# Antibody substitutions against a cysteine-rich CPCC domain-containing protein

Target, a cysteine-rich CPCC domain-containing protein from Bacillota: MNSKVRCPVCGTEFKGGSFDDCPYCDWTYEFDDYTGMENDTDGVNPISLNQAKKLFSEGKNIWGDPLPPRK

Starting antibody Fv (H: marks heavy-chain and L: light-chain residues, target residues have no prefix, and each chain is numbered sequentially): VH: EVQLQQSGPGLVKPSQTLSLTCAISGDSITNRYSKWNWIRQSPSRGLEWLGRTFYKSKWINDYAVSVKSRITINPDTSKNQFSLQLNSVTPEDTAVYYCARSLGETPENPDSLDFDVWGQGTMVTVSS VL: QAVVTQPASVSGSPGQSITISCTGTSSDVRYLHYVSWYQQHPGKAPKLIIYEDDKRPSGISYRFSGSKSGNTASLTISGLQAEDEANYYCSSSWISPSFGGGTKVTVL

Predicted starting complex, target first:
């Protein structure tokens, strides 16, 4: 039994751990909680959490590419 | 086939900087699914992960707490290599040093591998 | 200190099965996370033989199997052979990678 983390952008559960990438939207996991940091752009990801969520709402990963098919 | 080839001196004096290089063939140092690690092994401490570097639009470093104040891992994209610098060494830093690849999940393969490819190792002795 | 522990040595006779344990030192089972196993012969680099608790990389004999239950992961070597005599390390990767102290396997 292994714990997973939930991607803060797209909700996908994945292995997690420091700097592992979400396999759906490519967000790199860094923190359990982004309260107060939602617009920060100086972390490991090239864009902020809010910017990534906006791209996700448009069907795009953090690079602006179309999301892969689910399942 | 991915291979890692190490180079660097095997003898370093106390208080000086240990410096090693790992050359990558069969993969790109900027492959976003690969992370590039240094690990050392000594009789007293066994295997010890030191840190990693990887590329995500910029170079990211992640260092073990035990060495964080003394370690630097530098990529060199033009040579497809990455290096280890460990400052202010003492005899406690005597070990065999390995570079290693870890491989993350991809959309095509949900498996991740730590550590699937290792360099041959470099014995580094810290002695006056 | 150590995130995971292993017995110092395990021995068996040719053809037998042996099991090596890798136990988390914390009661929080998250620290025994996606366990890998490595085989290391003297003078050689470690070689990945099991990843993600129970998966074998291509080219690794099915005589090697991994499992995990609760706070203990196990490596089992069935049909023990002379070339299996080596040191075996487990690792866990919650937050950052951590290695067990290693187990020397002796084939009697």
């Amino acid at each position: 039994m292994n714990s997973k983390v939930r991607c803060p952008v797209c909700g996908t559960e994945f292995k997690g751990g420091s700097f592992d990438d979400c396999p759906y939207c490519d967000w790199t996991y860094e923190f359990d909680d982004y309260t107060g940091m939602e617009n920060d752009t100086d972390g490991v990801n090239p864009i902020s959490l809010n910017q990534a969520k906006k791209l996700f709402s448009e069907g795009k990963n953090i690079w602006g590419d179309p999301l892969p098919p689910r399942k | 086939e991915v291979q890692l080839q190490q180079s660097g001196p095997g003898l370093v004096k106390p208080s000086q900087t240990l410096s090693l290089t790992c050359a990558i063939s069969g993969d790109s140092i900027t492959n976003r699914y690969s992370k590039w690690n240094w690990i050392r092994q000594s009789p007293s401490r066994g295997l010890e992960w030191l840190g990693r570097t990887f590329y995500k639009s910029k170079w990211i470093n992640d260092y073990a707490v035990s060495v964080k104040s003394r370690i630097t891992i530098n990529p060199d994209t033009s040579k497809n290599q990455f290096s280890l610098q460990l400052n202010s060494v003492t005899p406690e830093d005597t070990a065999v040093y390995y570079c290693a690849r870890s491989l993350g999940e991809t959309p095509e393969n949900p498996d991740s591998l730590d550590f699937d490819v290792w360099g041959q190792g470099t014995m580094v002795t810290v002695s006056s | 200190q150590a995130v995971v522990t292993q017995p110092a040595s395990v021995s068996g006779s040719p053809g037998q099965s042996i099991t090596i344990s890798c136990t988390g030192t914390s009661s929080d089972v998250r620290y025994l996370h996606y366990v890998s196993w490595y085989q290391q012969h003297p003078g050689k680099a470690p070689k990945l033989i099991i990843y993600e608790d129970d998966k074998r990389p291509s080219g690794i004999s099915y005589r090697f199997s991994g499992s995990k239950s609760g706070n203990t992961a196990s490596l089992t070597i069935s049909g023990l052979q002379a070339e299996d005599e080596a040191n075996y390390y487990c690792s866990s990767s919650w937050i950052s990678p951590s290695f067990g102290g290693g187990t020397k396997v002796t084939v009697l």

None of these antibodies has been made or tested, so all structures and binding effects are predictions.

## H:S57W, H:K58L and H:S112M

What happens to binding in the variant with H:S57W, H:K58L and H:S112M?

It likely stays put, and the starting design is kept. H:S57 rests against target W63, whereas the much larger tryptophan also covers V44, N45 and P46 and hydrogen-bonds to the V44 backbone. H:M112 adds packing against K15 and G16. Leucine, however, cannot replace the hydrogen bond from H:K58 to the G43 backbone, so gains and losses may cancel.

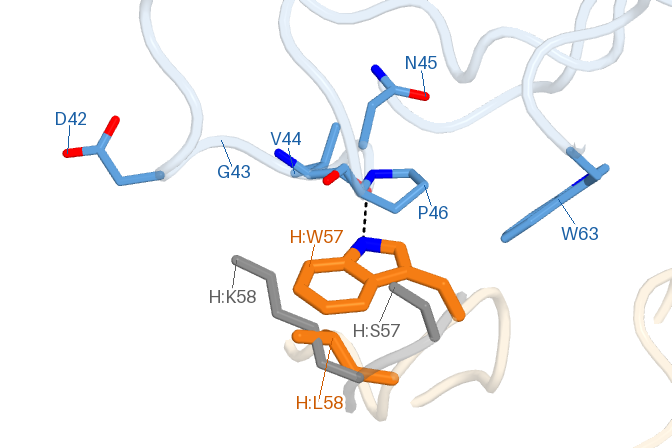
H:S57W and H:K58L near target G43, V44 and W63, with old side chains gray, new ones orange and target residues blue. The close-ups each come from a single predicted structure, whose polar contacts are dashed; only those that persist from model to model count as bonds in the text.

## H:E108Y and L:I95R

If H:E108Y and L:I95R are made, would you call the result a stronger or weaker binder?

Much weaker, by prediction, so the variant is dropped. Beforehand, H:E108 has no lasting target contact and L:I95 only grazes S18. The variant cannot be placed reliably on the target, leaving no contacts to explain the decline.

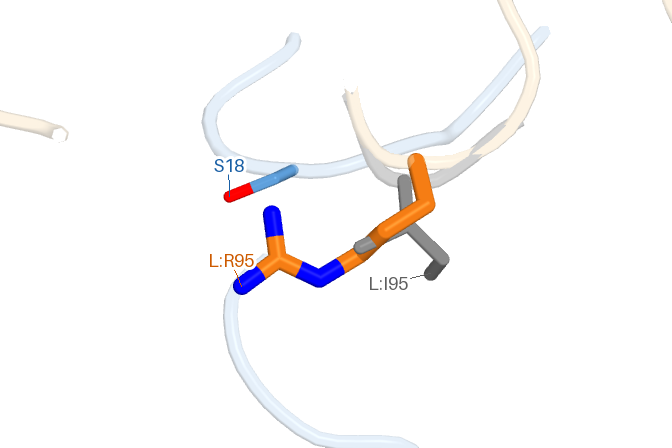
L:I95R near target S18, overlaid on the earlier pose.

## H:R32S and H:S112T

If we introduce H:R32S and H:S112T, should we expect the binder to improve?

No, expect a steep decline, and the starting design stays. H:R32 forms a salt bridge with target D26, while H:S112 only brushes K15. A short, neutral serine cannot supply that charge pairing. This is a plausible cause, though the variant's binding geometry is uncertain and neither substitution is tried alone.

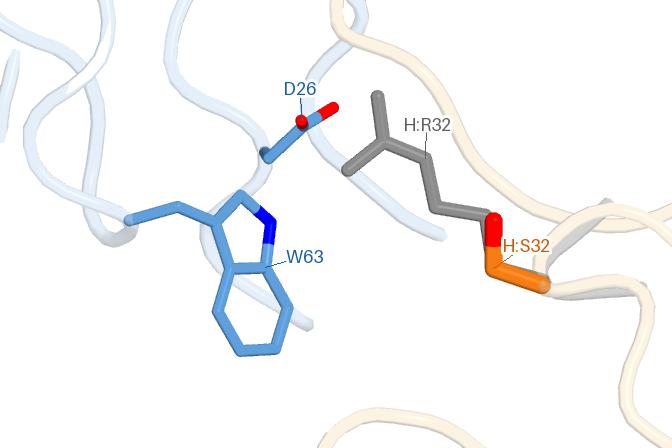
H:R32S near target D26 and W63, overlaid on the earlier pose.

## H:G104S, H:E108Y and L:Y31T

What do you predict for target engagement with H:G104S, H:E108Y and L:Y31T?

Probably stronger engagement, and all three are carried forward. In CDR-H3, H:G104 makes no stable contact, but serine brings a hydroxyl, and it packs against and hydrogen-bonds to target D21. The other two positions make no steady contact before or after. Elsewhere, H:R32 gains packing against W63 and L:E52 loses its salt bridge with K15. The serine offers the most direct explanation, but its share cannot be separated from the others.

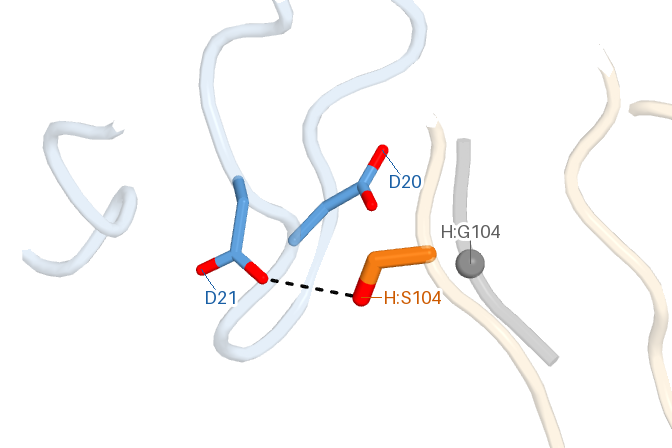
H:G104S beside target D20 and D21.

## H:F54L and H:K58F

Do H:F54L and H:K58F together favour or disfavour binding?

They are predicted to disfavour it strongly and are set aside. In CDR-H2, H:F54 lies against target F19 and H:K58 donates a hydrogen bond to the G43 backbone. Leucine gives up the aromatic pairing, and phenylalanine has no side-chain donor. Either loss could matter, but the variant has no dependable pose to confirm this.

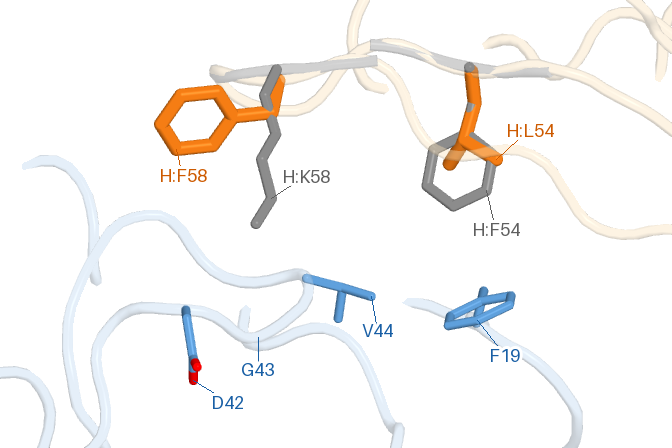
H:F54L and H:K58F near target F19 and G43, overlaid on the earlier pose.

## H:Y33W and L:Y34W

Is the variant with H:Y33W and L:Y34W an improvement over the best design so far?

No, it is predicted to be a large step backward and is not kept. H:Y33 lightly touches target D21 and D26, and tryptophan loses even that. L:W34 preserves the tyrosine's backbone hydrogen bond to N2 and its packing against N2 and K15, while neighbouring L:H33 trades K15 packing for a bond to the G16 backbone. These modest changes do not explain so large a drop.

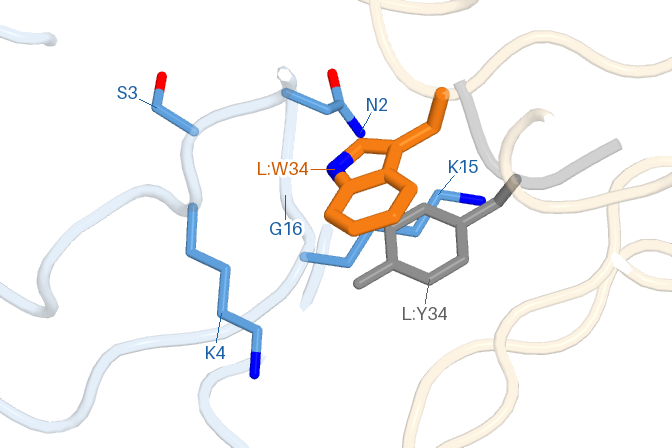
L:Y34W beside target N2, K15 and G16.

## H:L103G and H:E105P

What happens to binding in the variant with H:L103G and H:E105P?

It likely goes up, and both substitutions are kept. H:E105 packs against target P23 but holds its negative charge close to D20, so replacing it plausibly relieves repulsion. The proline makes no steady contact, nor does either residue at H:103. Glycine and proline may also reshape the loop: H:Y108 now lies against P23, and elsewhere H:Y33 gains a hydrogen bond to D26.

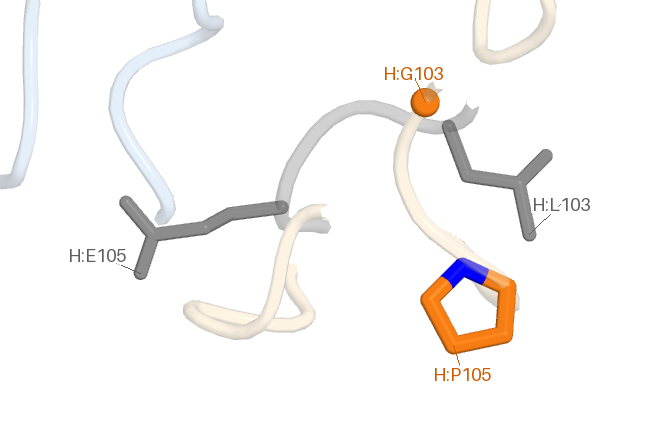
H:L103G and H:E105P, with the old binder overlaid on the new pose and no target residue close enough to draw.

## H:R32L, H:I60N and H:S112A

If H:R32L, H:I60N and H:S112A are made, is the result a stronger or weaker binder?

It is expected to be far weaker and is discarded. Leucine cannot form the salt bridge from H:R32 to target D26. Asparagine puts a polar group where H:I60 meets hydrophobic V44, and alanine removes the hydroxyl through which H:S112 now bonds to D20. Any of these could hurt, but the variant's placement is too uncertain to say which.

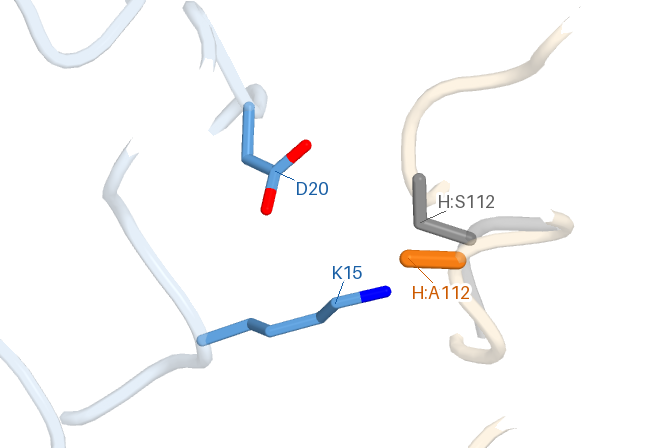
H:S112A near target K15 and D20, overlaid on the earlier pose.

## H:F54K and H:S112Q

If we introduce H:F54K and H:S112Q, should we expect improvement?

No, expect a sharp decline, and neither is kept. H:K54 still packs against target F19, adding a hydrogen bond to its backbone and a salt bridge with D21. H:Q112 keeps the bond to D20 but lets go of K15. The antibody also shifts, separating H:Y33 from D26 and H:R32 from W63. A new salt bridge apparently cannot make up for disturbing the surrounding fit.

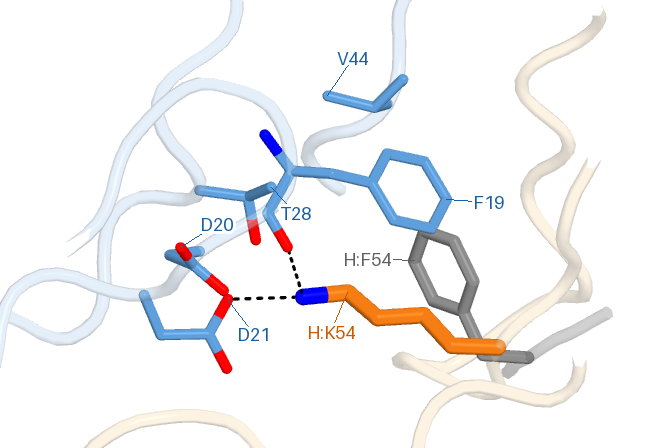
H:F54K beside target F19, D20 and D21.

## H:Y108E and L:I95E

What consequence do you predict for target engagement with H:Y108E and L:I95E?

Probably no real change, so the best design so far stands. H:Y108 packs against target P23, D26 and P68 and hydrogen-bonds to N61, all of which glutamate loses. L:E95 gives up packing against G17 and a backbone bond to S18. New contacts from H:S104 to D21 and from H:P105 to D20 may compensate.

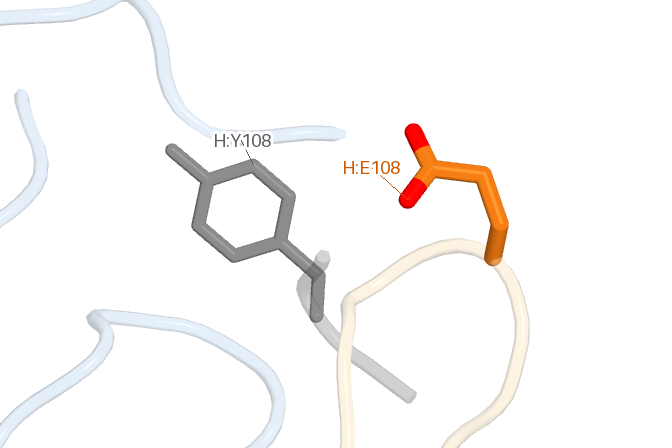
H:Y108E, with the old binder overlaid on the new pose and no target residue close enough to draw.

## H:K58Y and L:R30L

Does combining H:K58Y with L:R30L favour or disfavour binding?

It heavily disfavours predicted binding, and the pair is dropped. H:K58 hydrogen-bonds to the backbone of target D42 and G43, and L:R30 forms a salt bridge with D32. Removing positive charges that face an acidic surface is a likely cost, although no trustworthy structure shows what the replacements do.

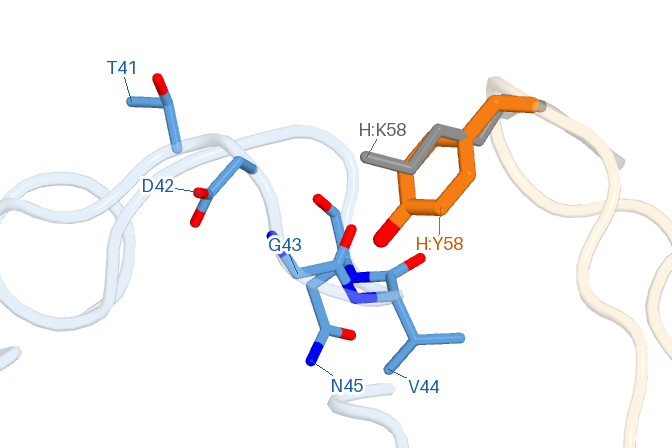
H:K58Y near target D42 and G43, overlaid on the earlier pose.

## H:D114E and L:I95R

Does the variant with H:D114E and L:I95R improve on the best design so far?

Yes, predicted binding improves, and both are carried forward. H:D114 has no stable contact, but glutamate, one carbon longer, hydrogen-bonds to target S18. Where L:I95 contacts G17 and S18, arginine makes a backbone-to-backbone bond with G17, lies along F19 and E30, and hydrogen-bonds to the E30 backbone. Extra reach seems useful at these positions. H:Y108 and L:R95 fare badly together in the starting design, so their value appears to depend on the surrounding loops.

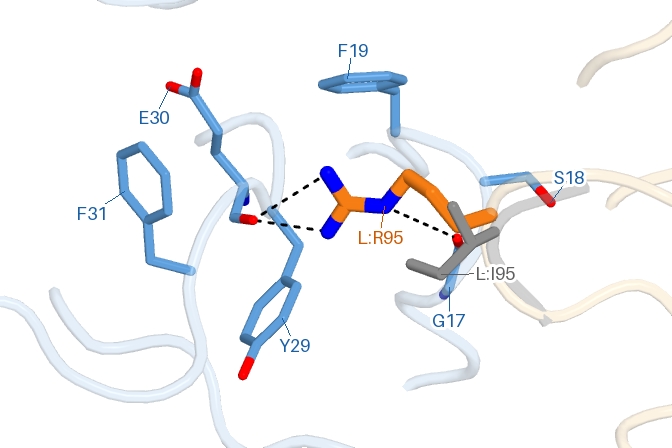
L:I95R beside target G17, S18, F19 and E30.

## L:T31L and L:R95I

What happens to binding in the variant with L:T31L and L:R95I?

It likely goes down, so neither is adopted. Neither residue at L:31 engages the target steadily. Isoleucine at L:95 merely skims S18, giving up the arginine's contacts with G17, F19 and E30, and the bond from H:E114 to S18 also disappears. Losing the arginine is therefore the likelier cause.

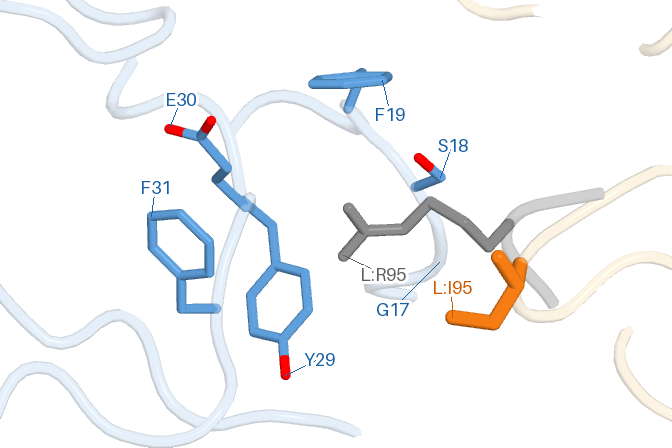
L:R95I beside target G17, S18, F19 and E30.

## H:Y108E and L:R95I

With H:Y108E and L:R95I, would you call the binder stronger or weaker?

Far weaker, as modelled, and the variant is not kept. The arginine's contacts go again, and glutamate also loses the tyrosine's hold on target P23, P68 and N61. Nearby H:P110 leaves P23. The fall is larger than with L:T31L and L:R95I, suggesting that H:Y108 helps here, although its earlier replacement alongside L:I95E is tolerated.

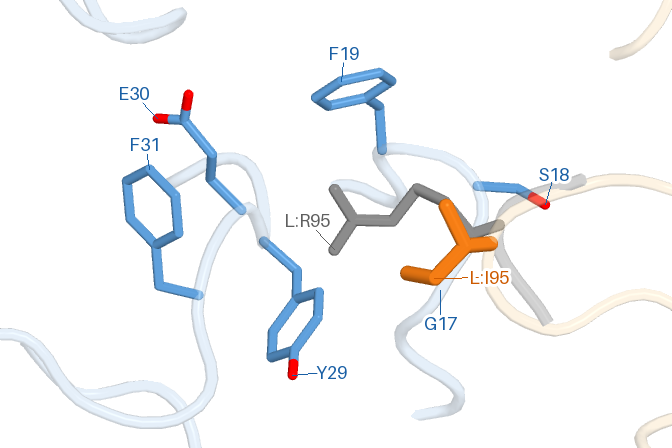
L:R95I with target G17, F19 and E30.

## H:S57T, H:E114W and L:D53I

If we introduce H:S57T, H:E114W and L:D53I, should we expect a better binder?

No, expect a large decline, leaving the best design so far unchanged. H:S57 sits against target W63, H:E114 hydrogen-bonds to S18, and L:D53 hydrogen-bonds to N2. Swapping those two carboxylates for hydrophobic groups seems more disruptive than adding threonine's methyl, but without a reliable pose the cause stays open.

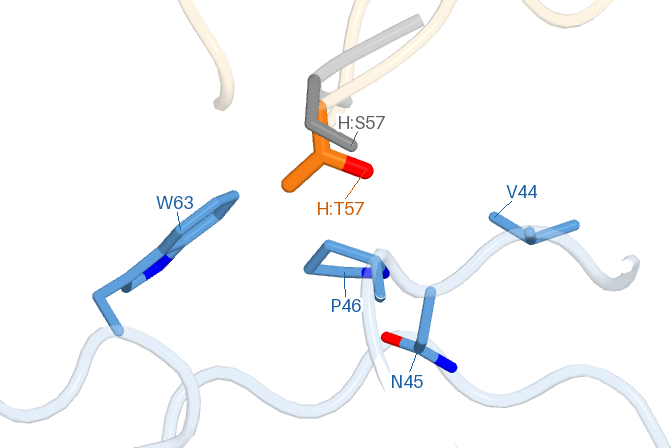
H:S57T near target P46 and W63, overlaid on the earlier pose.

## H:K56N and H:Y108H

How do you predict H:K56N and H:Y108H affect target engagement?

Engagement is probably much weaker, and both are set aside. H:K56 pairs with target D21, hydrogen-bonds to T28 and the D26 backbone, and packs against T28, P46 and W63. Asparagine lacks lysine's length and charge, while histidine offers P23 and P68 a smaller ring than tyrosine. The lysine is a likely loss, though the variant's own contacts cannot be modelled with confidence.

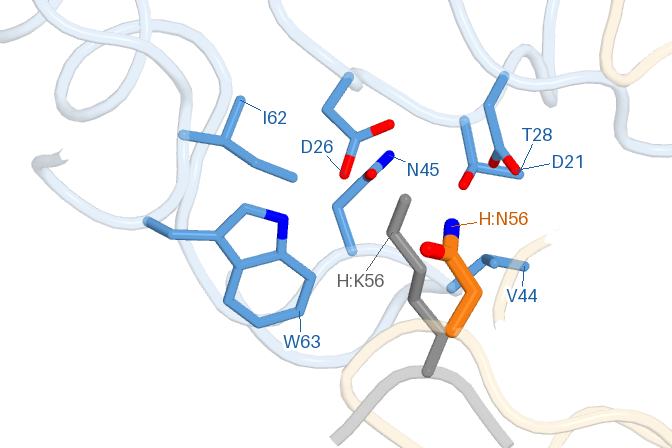
H:K56N near target D21, D26, T28 and W63, overlaid on the earlier pose.

## H:S57I, H:Y108K and L:Y34N

Do H:S57I, H:Y108K and L:Y34N favour or disfavour binding?

They are predicted to disfavour it greatly and are not kept. H:I57 retains target W63 and adds P46, but H:K108 makes none of the tyrosine's contacts. L:N34 loses N2 and K15 and only brushes D20. Removing both aromatic rings plausibly outweighs the added packing and a new salt bridge from H:R32 to D65.

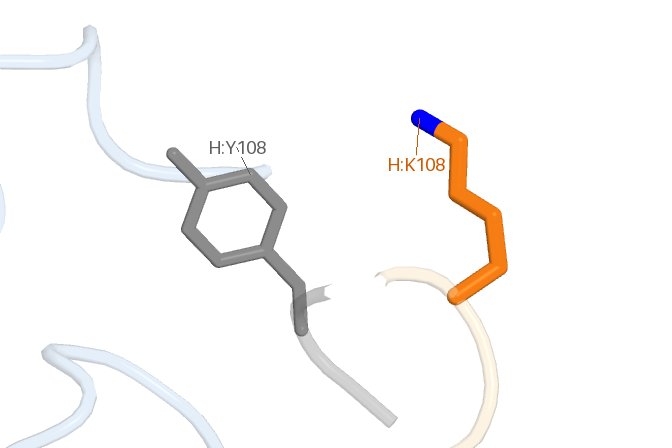
H:Y108K, with the old binder overlaid on the new pose and no target residue close enough to draw.

## H:I60Y and L:R95I

Is the variant with H:I60Y and L:R95I an improvement over the best design so far?

No, predicted binding takes a long step backward, and the variant is dropped. H:Y60 packs against target V44 as isoleucine does, while L:I95 only grazes G17 and S18. Beyond the arginine's lost contacts, H:K56 leaves P46, H:S57 leaves W63 and H:K58 loses its bond to G43. The bulkier tyrosine may be unsettling CDR-H2.

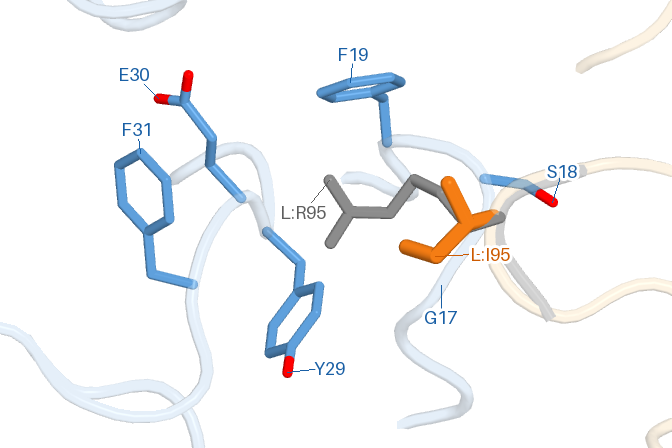
L:R95I near target G17, S18, F19 and E30.

## What this target wants from a binder

The best design overall: VH: EVQLQQSGPGLVKPSQTLSLTCAISGDSITNRYSKWNWIRQSPSRGLEWLGRTFYKSKWINDYAVSVKSRITINPDTSKNQFSLQLNSVTPEDTAVYYCARSGSPTPYNPDSLEFDVWGQGTMVTVSS VL: QAVVTQPASVSGSPGQSITISCTGTSSDVRTLHYVSWYQQHPGKAPKLIIYEDDKRPSGISYRFSGSKSGNTASLTISGLQAEDEANYYCSSSWRSPSFGGGTKVTVL

It carries H:L103G, H:G104S, H:E105P, H:E108Y, H:D114E, L:Y31T and L:I95R. Its predicted binding is far better than the starting design's, and its interface is modelled with confidence.

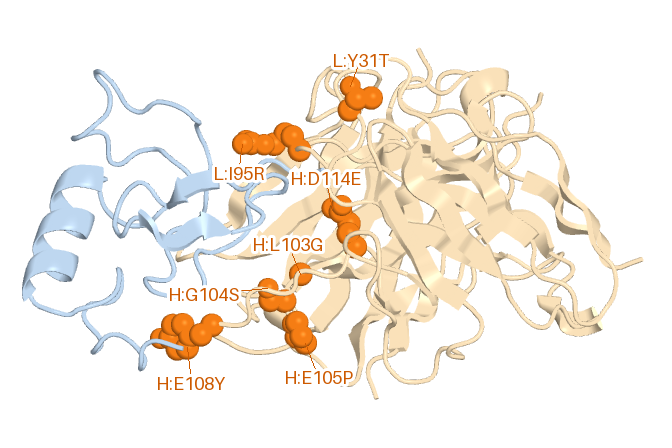
The whole final complex, with the target pale blue, the binder pale orange and side chains that differ from the start as orange spheres.

Every variant combines substitutions, so preferences at single positions are inferences. The predictions favour long, positive side chains facing the target's acidic residues: H:K56 at D21, H:R32 at D26, L:R30 at D32 and, with the remodelled CDR-H3, L:R95 along E30 and its backbone. H:K58 bonds to G43, though one variant replaces it without net cost.

They also favour aromatic packing by H:F54 against F19, H:Y108 against P23 and P68, and L:Y34 against N2 and K15, with aliphatic H:I60 against V44. Polar side chains of suitable reach complete the fit, with H:Y33 bonding to D26, H:S112 to D20, H:E114 to S18 and L:D53 to N2.

The predictions argue against an acid at H:105 beside D20, against removing established salt bridges, and against assuming that larger rings pack better. Above all, they favour new contacts that leave the main charge pairs and aromatic packing in place.